Side-chain recognition between a nanobody and a MoaD/ThiS family protein

The site on this MoaD/ThiS family protein posed a problem of mixed chemistry. Helices bearing both positive and negative charges lay beside strands with aromatic and aliphatic side chains, and a single nanobody had to accommodate both surfaces. All structures and binding outcomes here were computed; none was measured.

Target sequence: MMRIILNAFSFLRDTLRLQGIEPIEAPMEITPPCDVHTLIATLGLKPEEVEAVFINRVVMPKETLLKDNDRVALLPPGTPGSYRLMLGIKDASGA

Starting nanobody: EVQLVESGGGVVQPGGSLRLSCAASGSISTFDVMAWYRQAPGKQRELVALIRRSGISKSADSVKGRFTISRVNAKDTVYLQMNSLRPEDTALYYCYMENEKIWGADRYWGQGTLVTVSS

Here is the predicted structure of the unmutated complex.
Amino acid sequence: MMRIILNAFSFLRDTLRLQGIEPIEAPMEITPPCDVHTLIATLGLKPEEVEAVFINRVVMPKETLLKDNDRVALLPPGTPGSYRLMLGIKDASGA
Amino acid sequence: EVQLVESGGGVVQPGGSLRLSCAASGSISTFDVMAWYRQAPGKQRELVALIRRSGISKSADSVKGRFTISRVNAKDTVYLQMNSLRPEDTALYYCYMENEKIWGADRYWGQGTLVTVSS
Repeated sequence: MMRIILNAFSFLRDTLRLQGIEPIEAPMEITPPCDVHTLIATLGLKPEEVEAVFINRVVMPKETLLKDNDRVALLPPGTPGSYRLMLGIKDASGA
Repeated sequence: EVQLVESGGGVVQPGGSLRLSCAASGSISTFDVMAWYRQAPGKQRELVALIRRSGISKSADSVKGRFTISRVNAKDTVYLQMNSLRPEDTALYYCYMENEKIWGADRYWGQGTLVTVSS
């Protein structure tokens, strides 16, 4: 088992809350190996409901394997074009 | 710091109605999500209903058709209209508001108002 910190955004938060899943800075145990596709399925979300993924403040493909203590943010479709800039501003490390 | 004050709780008979109010000390038009949660003794706190800044609202299946969340931005107040109350609705009801962030949220909770449904 490994632990991640789950964050969902916008309508994904509503969906998870109604399922009884905490969507904000929520520790979650997962069974490795686990990529983001598998995480989405585990949460009961449809693939089309998640447009973008941030792992440790870096936009990553859904094929990325999750690691212990990863901070994962899931974003729905319809995010404004300027949103990538806002999401990337906090990654001053150049990661 | 925004403060949230709930009112309107009380004791009602099954089938009765109550209207909960949540008055905010600041403008509610700035929050992304406003919601009501409840916690019965010995149970985990659960979402009852939410309303987004856009006006879109959602409710838990257990209260669907019976409870309606609403807001009046000019009064900085969020409401929960509870109809057809059942004993299982007995709980402490919390007002909740948040501003969304990618890495969390700014979260604000009221102290709760007690609803008791008994004959």

Numbering is sequential along each chain and follows no antibody scheme. Every substitution was made in the binder, and each candidate was compared with the template, the best design up to that point.

1. The predicted effect of Arg53→Ile on target engagement was negligible. Neither side chain at this CDR2 position made steady contact, which probably explained the indifference to charge. Binder Ala105 also lost its packing against target Ile24, at no evident cost.

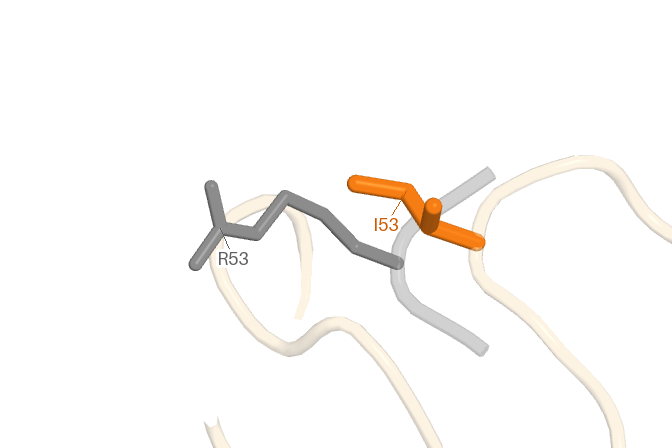
Arg53→Ile, with no target residue near enough to draw; close-ups show old side chains in gray, new ones in orange and target residues in blue. Here and below, any dashes link polar atoms that lie close in one sampled model; some don't hold up in repeat predictions, and the text doesn't count them.

2. With Ile102→Val engineered into CDR3, the target was expected to find an essentially unchanged partner. Isoleucine had only grazed target Asn7, Phe9 and Ala73, whereas valine packed against Met86 and Leu87. Binder Glu100 and Lys101 lost contacts with target Arg13, and Trp103 with target Arg71, so gains and losses may have cancelled.

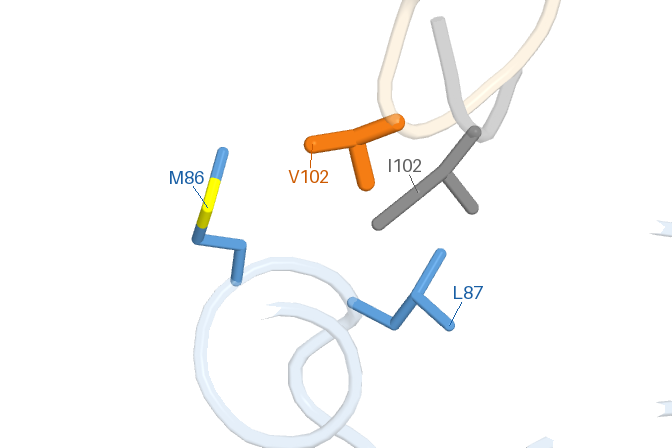
Ile102→Val with target Met86 and Leu87, the old binder superimposed on the new pose.

3. Introducing Glu98→Gln + Glu100→Gln sharply decreased predicted affinity, and no reliable binding geometry emerged. In CDR3, Glu98 had formed salt bridges with target Arg13 and Arg17, while Glu100 had lain against Phe9 and Arg13 and hydrogen-bonded to the Ser10 backbone. Glutamine preserves size but not charge, suggesting that these arginines needed an acidic partner, though the two substitutions were not separated.

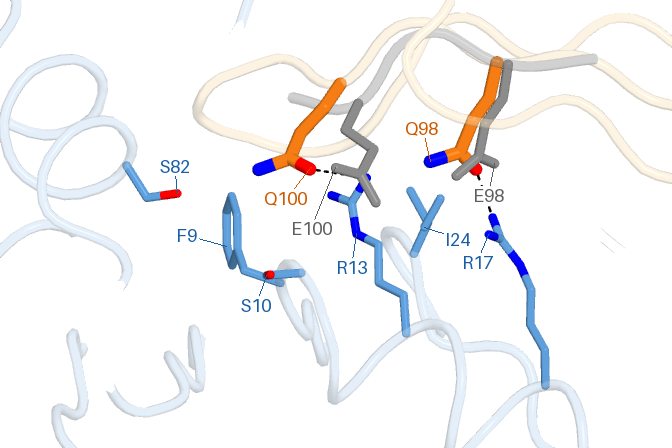
Glu98→Gln + Glu100→Gln with target Phe9, Ser10, Arg13 and Arg17.

4. For modelled binding, Arg107→Lys was neutral. Lysine kept this CDR3 position's salt bridge to target Glu22 and its packing on Ile24, so either cation apparently served. The close approach to like-charged target Arg17 disappeared, as did binder Ala105's contact with target Ile24.

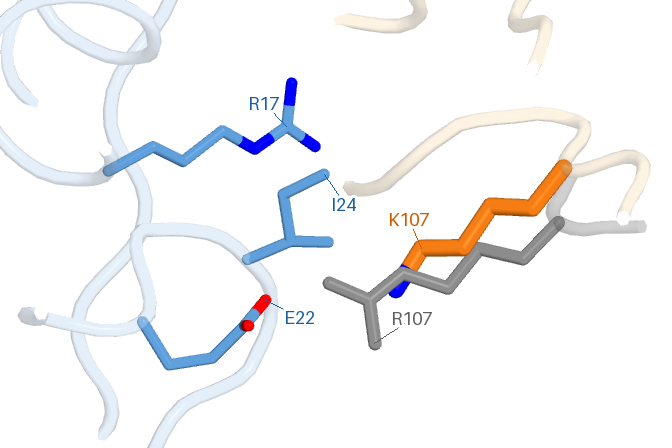
Arg107→Lys with target Arg17, Glu22 and Ile24.

5. Ser54→Asp left computed engagement comparable to the template's. Neither residue at this CDR2 position touched the target consistently, and the added charge presumably faced solvent.

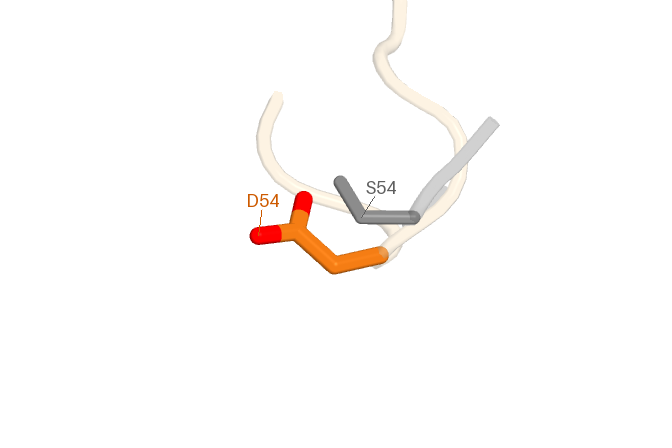
Ser54→Asp, with no target residue within drawing range.

6. Carrying Arg52→Val, the binder was predicted to be a far looser partner and could not be placed with confidence. From CDR2, arginine had paired with target Asp14, hydrogen-bonded to the Ser10 backbone and packed against Ser10 and Phe11. Short, nonpolar valine could supply neither polar interaction, the likely cause of the loss.

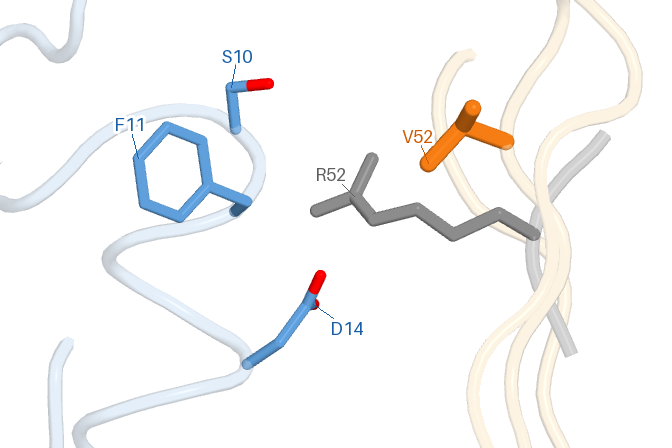
Arg52→Val with target Ser10, Phe11 and Asp14.

7. Introducing Leu50→Gly + Glu98→Met greatly lowered expected affinity, leaving the complex ill-defined. Glycine removed the CDR2 side chain that had rested on target Asp14, and methionine removed the charge paired with target Arg13 and Arg17. Either loss could have been responsible.

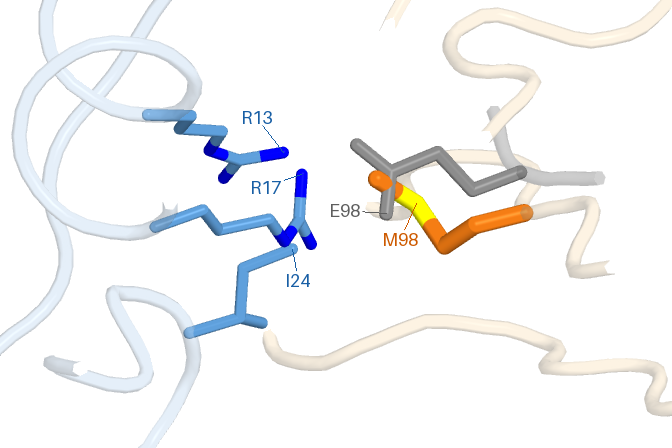
Glu98→Met with target Arg13, Arg17 and Ile24.

8. For predicted binding, Glu100→His + Ile102→Leu was severely detrimental, with no dependable pose. Histidine replaced an acid that had contacted target Phe9, Ser10 and Arg13. Since binder Ile102 had been marginal and had tolerated valine, suspicion fell on position 100, although leucine's different branching could not be excluded.

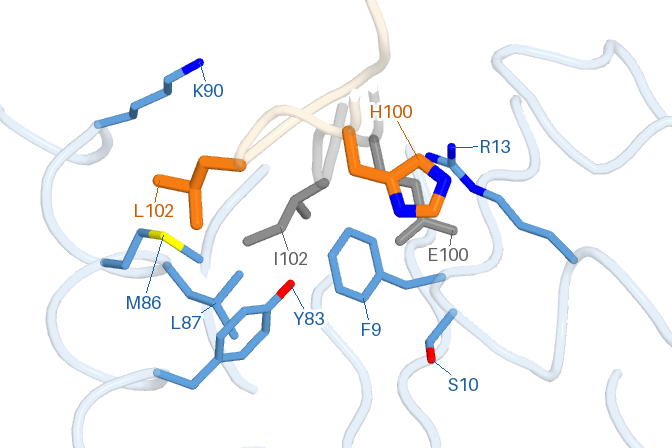
Glu100→His + Ile102→Leu, overlaid on the earlier pose, with target Phe9, Ser10, Arg13, Met86 and Leu87.

9. Ser57→Thr + Tyr96→Gln improved modelled engagement, and this candidate became the template. Position 57, in CDR2, made no steady contact before or after, while glutamine gave up the hydrogen bond from CDR3 Tyr96 to target Arg17. Binder Arg52 also lost packing on target Ser10, Glu98 its bridge to target Arg13, and Trp103 its packing on target Arg71. These changes did not explain the gain, and neither substitution could be credited alone.

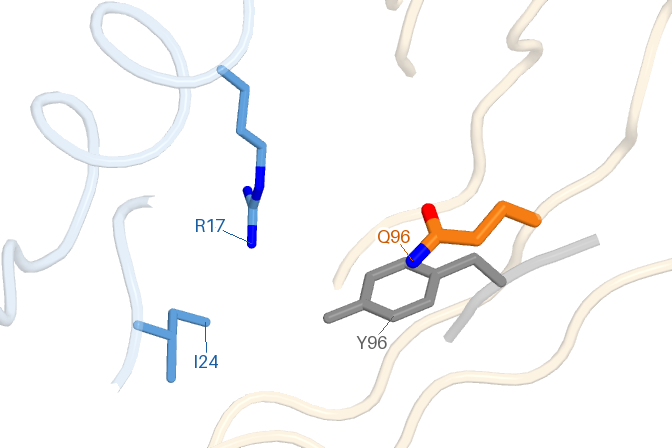
Tyr96→Gln with target Arg17 and Ile24.

10. Given Ser59→Trp + Glu100→Trp, the target was expected to find a looser partner. At CDR2 position 59, both residues merely brushed target Leu18. Trp100 packed on target Ser10 and Arg13 but lacked the salt bridge that Glu100 made to Arg13 in this template. Binder Lys101 lost its backbone hydrogen bond to target Arg13, and Ile102 its packing on target Phe9. Bulk seemed a poor replacement for charge.

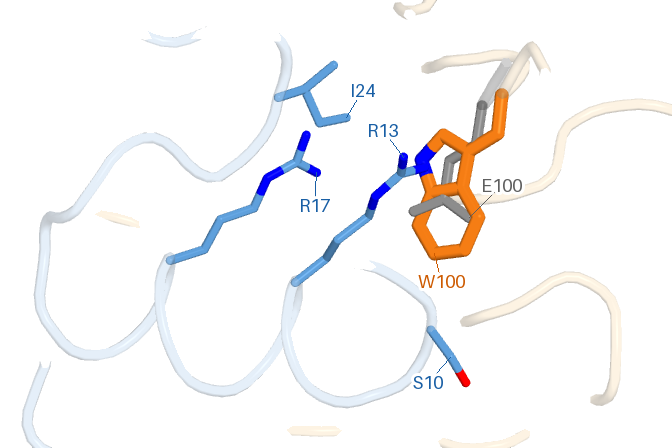
Glu100→Trp with target Ser10, Arg13 and Arg17.

11. Introducing Arg52→His decreased predicted affinity. Histidine still packed on target Phe11 and hydrogen-bonded to Asp14, but the salt bridge and the bond to the Ser10 backbone were gone, and binder Ile102 left target Phe9. Together with the valine result, this suggested that both reach and positive charge mattered.

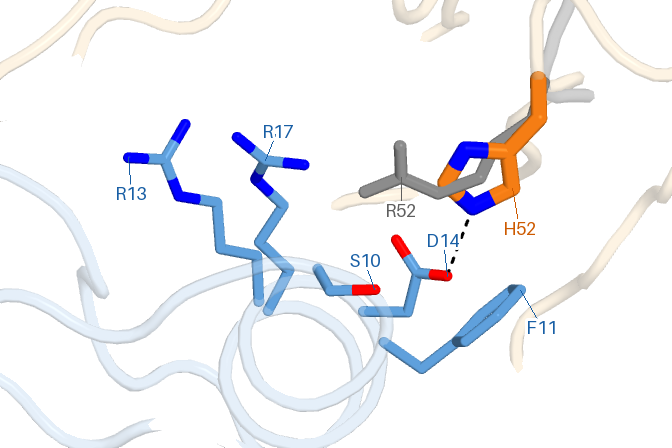
Arg52→His with target Ser10, Phe11 and Asp14.

12. For computed binding, Lys101→Tyr was highly beneficial, and it was carried into the template. This CDR3 residue kept its backbone hydrogen bond to target Arg13 and now packed against target Lys90. Binder Arg52 regained packing on target Ser10, Glu98 its bridge to target Arg13, and Glu100 its packing on target Phe9. An aromatic ring can lie along a lysine's methylene chain without charge repulsion, and it may have settled the whole loop.

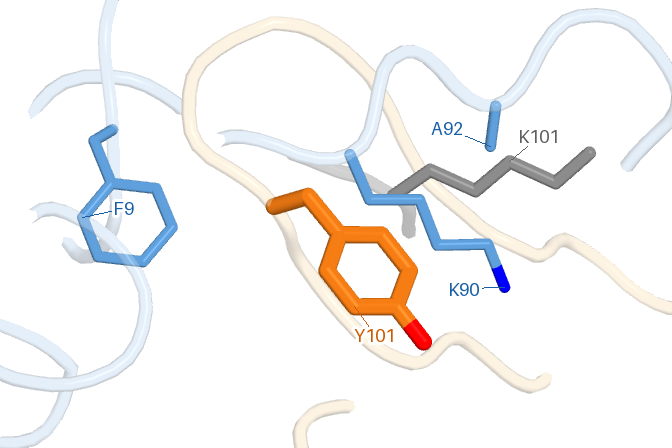
Lys101→Tyr with target Phe9, Lys90 and Ala92.

13. Ile102→Arg greatly reduced predicted engagement. Isoleucine now occupied a nonpolar patch formed by target Phe9, Leu75 and Leu85; arginine kept the backbone bond to target Arg13 but packed on Leu85 and Met86. Binder Lys58 and Trp103 gained contacts with target Asp14 and Phe9, respectively, yet the Glu98 bridge to target Arg13, Glu100 packing on target Phe9 and Trp103 packing on target Phe54 were lost. A long, charged side chain apparently fitted the patch badly.

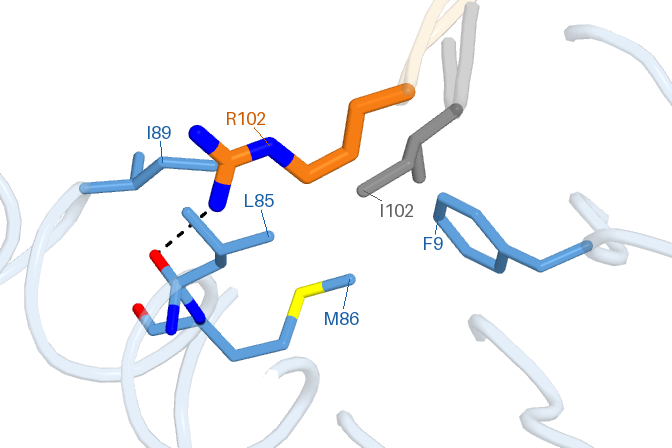
Ile102→Arg with target Phe9, Leu85, Met86 and Ile89, the old binder superimposed on the new pose.

14. With Glu100→Leu + Arg107→Gly, the binder was expected to be a much looser partner, and its position became uncertain. The pair removed Glu100's salt bridge to target Arg13 and Arg107's to target Glu22. Glycine may also have made the loop more flexible, but the contributions could not be separated.

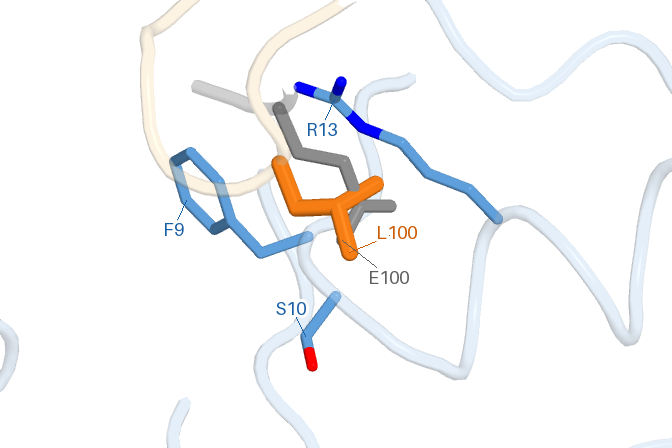
Glu100→Leu with target Phe9, Ser10 and Arg13.

15. Introducing Tyr101→Lys + Arg107→Glu steeply decreased modelled affinity. Lysine retained the backbone bond to target Arg13 but lost the packing on target Lys90, undoing candidate 12, which could itself account for the decline. Glu107 exchanged the bridge to target Glu22 for one to Arg17, without rescuing the design.

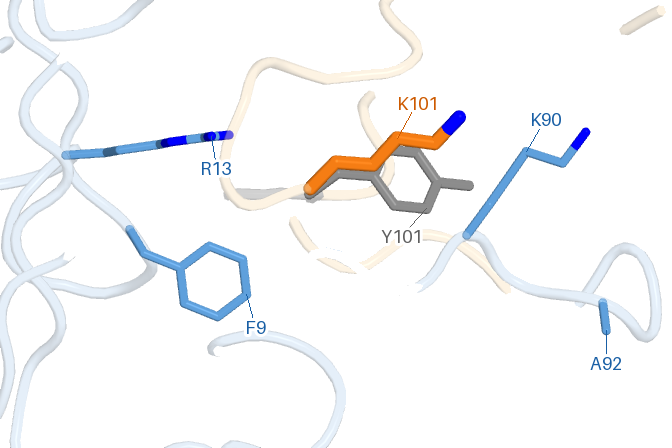
Tyr101→Lys with target Phe9, Arg13, Lys90 and Ala92.

16. For predicted binding, Asp32→Pro + Tyr101→Phe was strongly detrimental. Proline abolished a salt bridge from CDR1 to target Arg84. Phenylalanine kept the backbone bond to target Arg13 but no longer packed on Lys90. The tyrosine hydroxyl may have helped position the ring, or proline may have distorted CDR1.

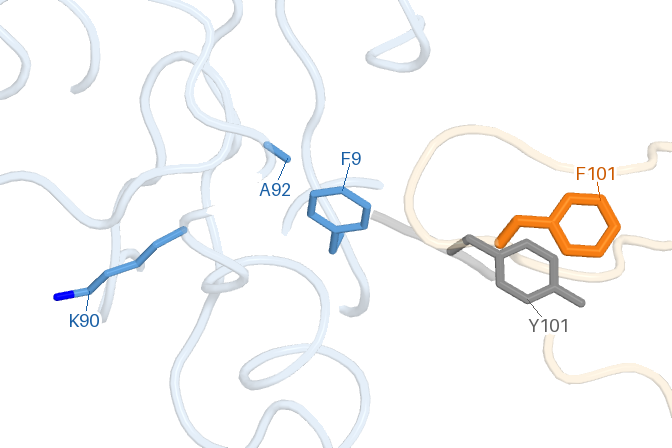
Tyr101→Phe with target Phe9, Lys90 and Ala92.

17. Asp32→Arg + Ser59→Ile had little effect on computed engagement, and the template stood. Arg32 lost the bridge to target Arg84 and only skimmed Tyr83, Gly94 and Ala95, while Ile59, like serine, scarcely reached target Leu18. That bridge thus appeared dispensable, and its loss an unlikely sole explanation for candidate 16.

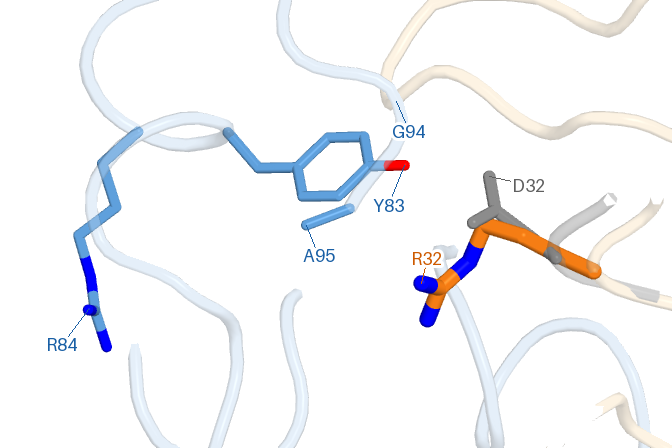
Asp32→Arg with target Tyr83, Arg84, Gly94 and Ala95.

18. Bearing Glu98→Tyr + Trp103→Gln, the binder was predicted to be a far weaker partner, with no credible docking arrangement. Tyrosine removed the charge facing target Arg13 and Arg17. Glutamine replaced a broad CDR3 indole that had packed against target Asn7, Phe54, Arg57, Arg71, Val72, Ala73, Ile89 and Asp91. Both losses were plausible causes.

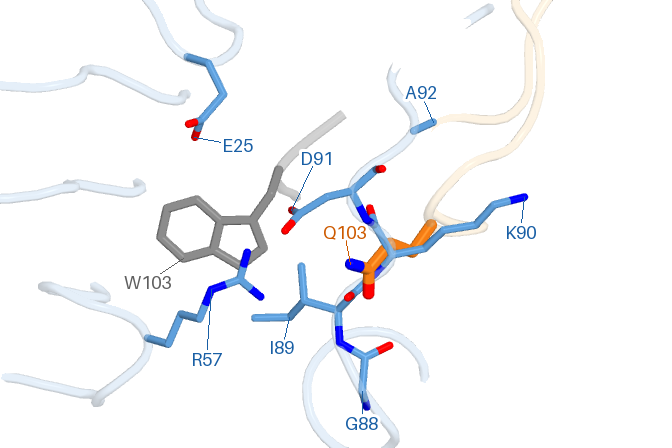
Trp103→Gln, overlaid on the earlier pose, with target Arg57, Ile89, Lys90 and Asp91.

19. Introducing Lys58→Glu left expected affinity about the same. In CDR2, lysine had only fleetingly touched target Phe11, Asp14, Thr15 and Leu18, and glutamate just grazed Leu18. The position was probably too peripheral for charge reversal to matter.

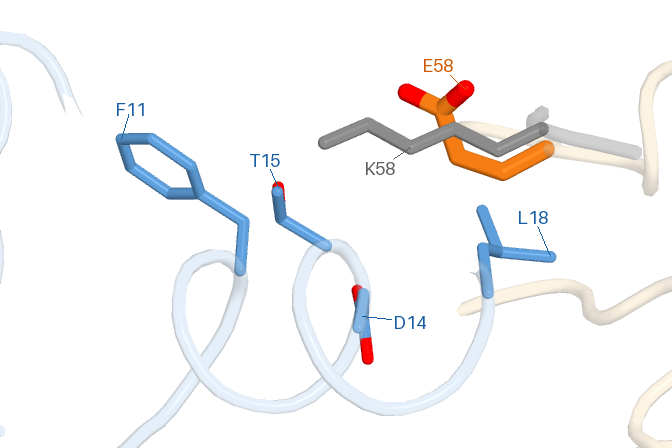
Lys58→Glu with target Phe11, Asp14, Thr15 and Leu18.

The best design overall was candidate 12, carrying Ser57→Thr + Tyr96→Gln + Lys101→Tyr. Its interface was modelled with confidence, and its predicted binding far exceeded that of the starting nanobody.

Final nanobody: EVQLVESGGGVVQPGGSLRLSCAASGSISTFDVMAWYRQAPGKQRELVALIRRSGITKSADSVKGRFTISRVNAKDTVYLQMNSLRPEDTALYYCQMENEYIWGADRYWGQGTLVTVSS

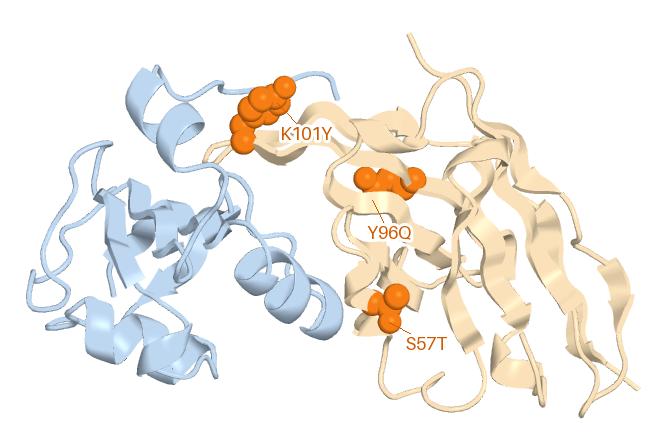
The final complex, with the target pale blue, the binder pale orange and side chains that differ from the start shown as orange spheres.

The predictions favored a binder that matched the target's helical charges: arginine at position 52 for target Asp14 and the Ser10 backbone, and glutamates at 98 and 100 for target Arg13 and Arg17. Beside these, they favored tyrosine at 101 against target Lys90, a compact aliphatic residue at 102 for the target's Phe9, Leu75 and Leu85 patch, and tryptophan at 103 across the target's strands. A cation at 107 paired with target Glu22. Evidence for positions 98, 100, 103 and the need for charge at 107 came from paired substitutions and was less direct.

Binder positions 53, 54 and 58 tolerated charge changes, as did 32 when altered together with 59. The changes to avoid, by these predictions, were shortening Arg52, neutralizing the CDR3 glutamates, giving up Tyr101 or Trp103, and placing arginine in the nonpolar patch at 102.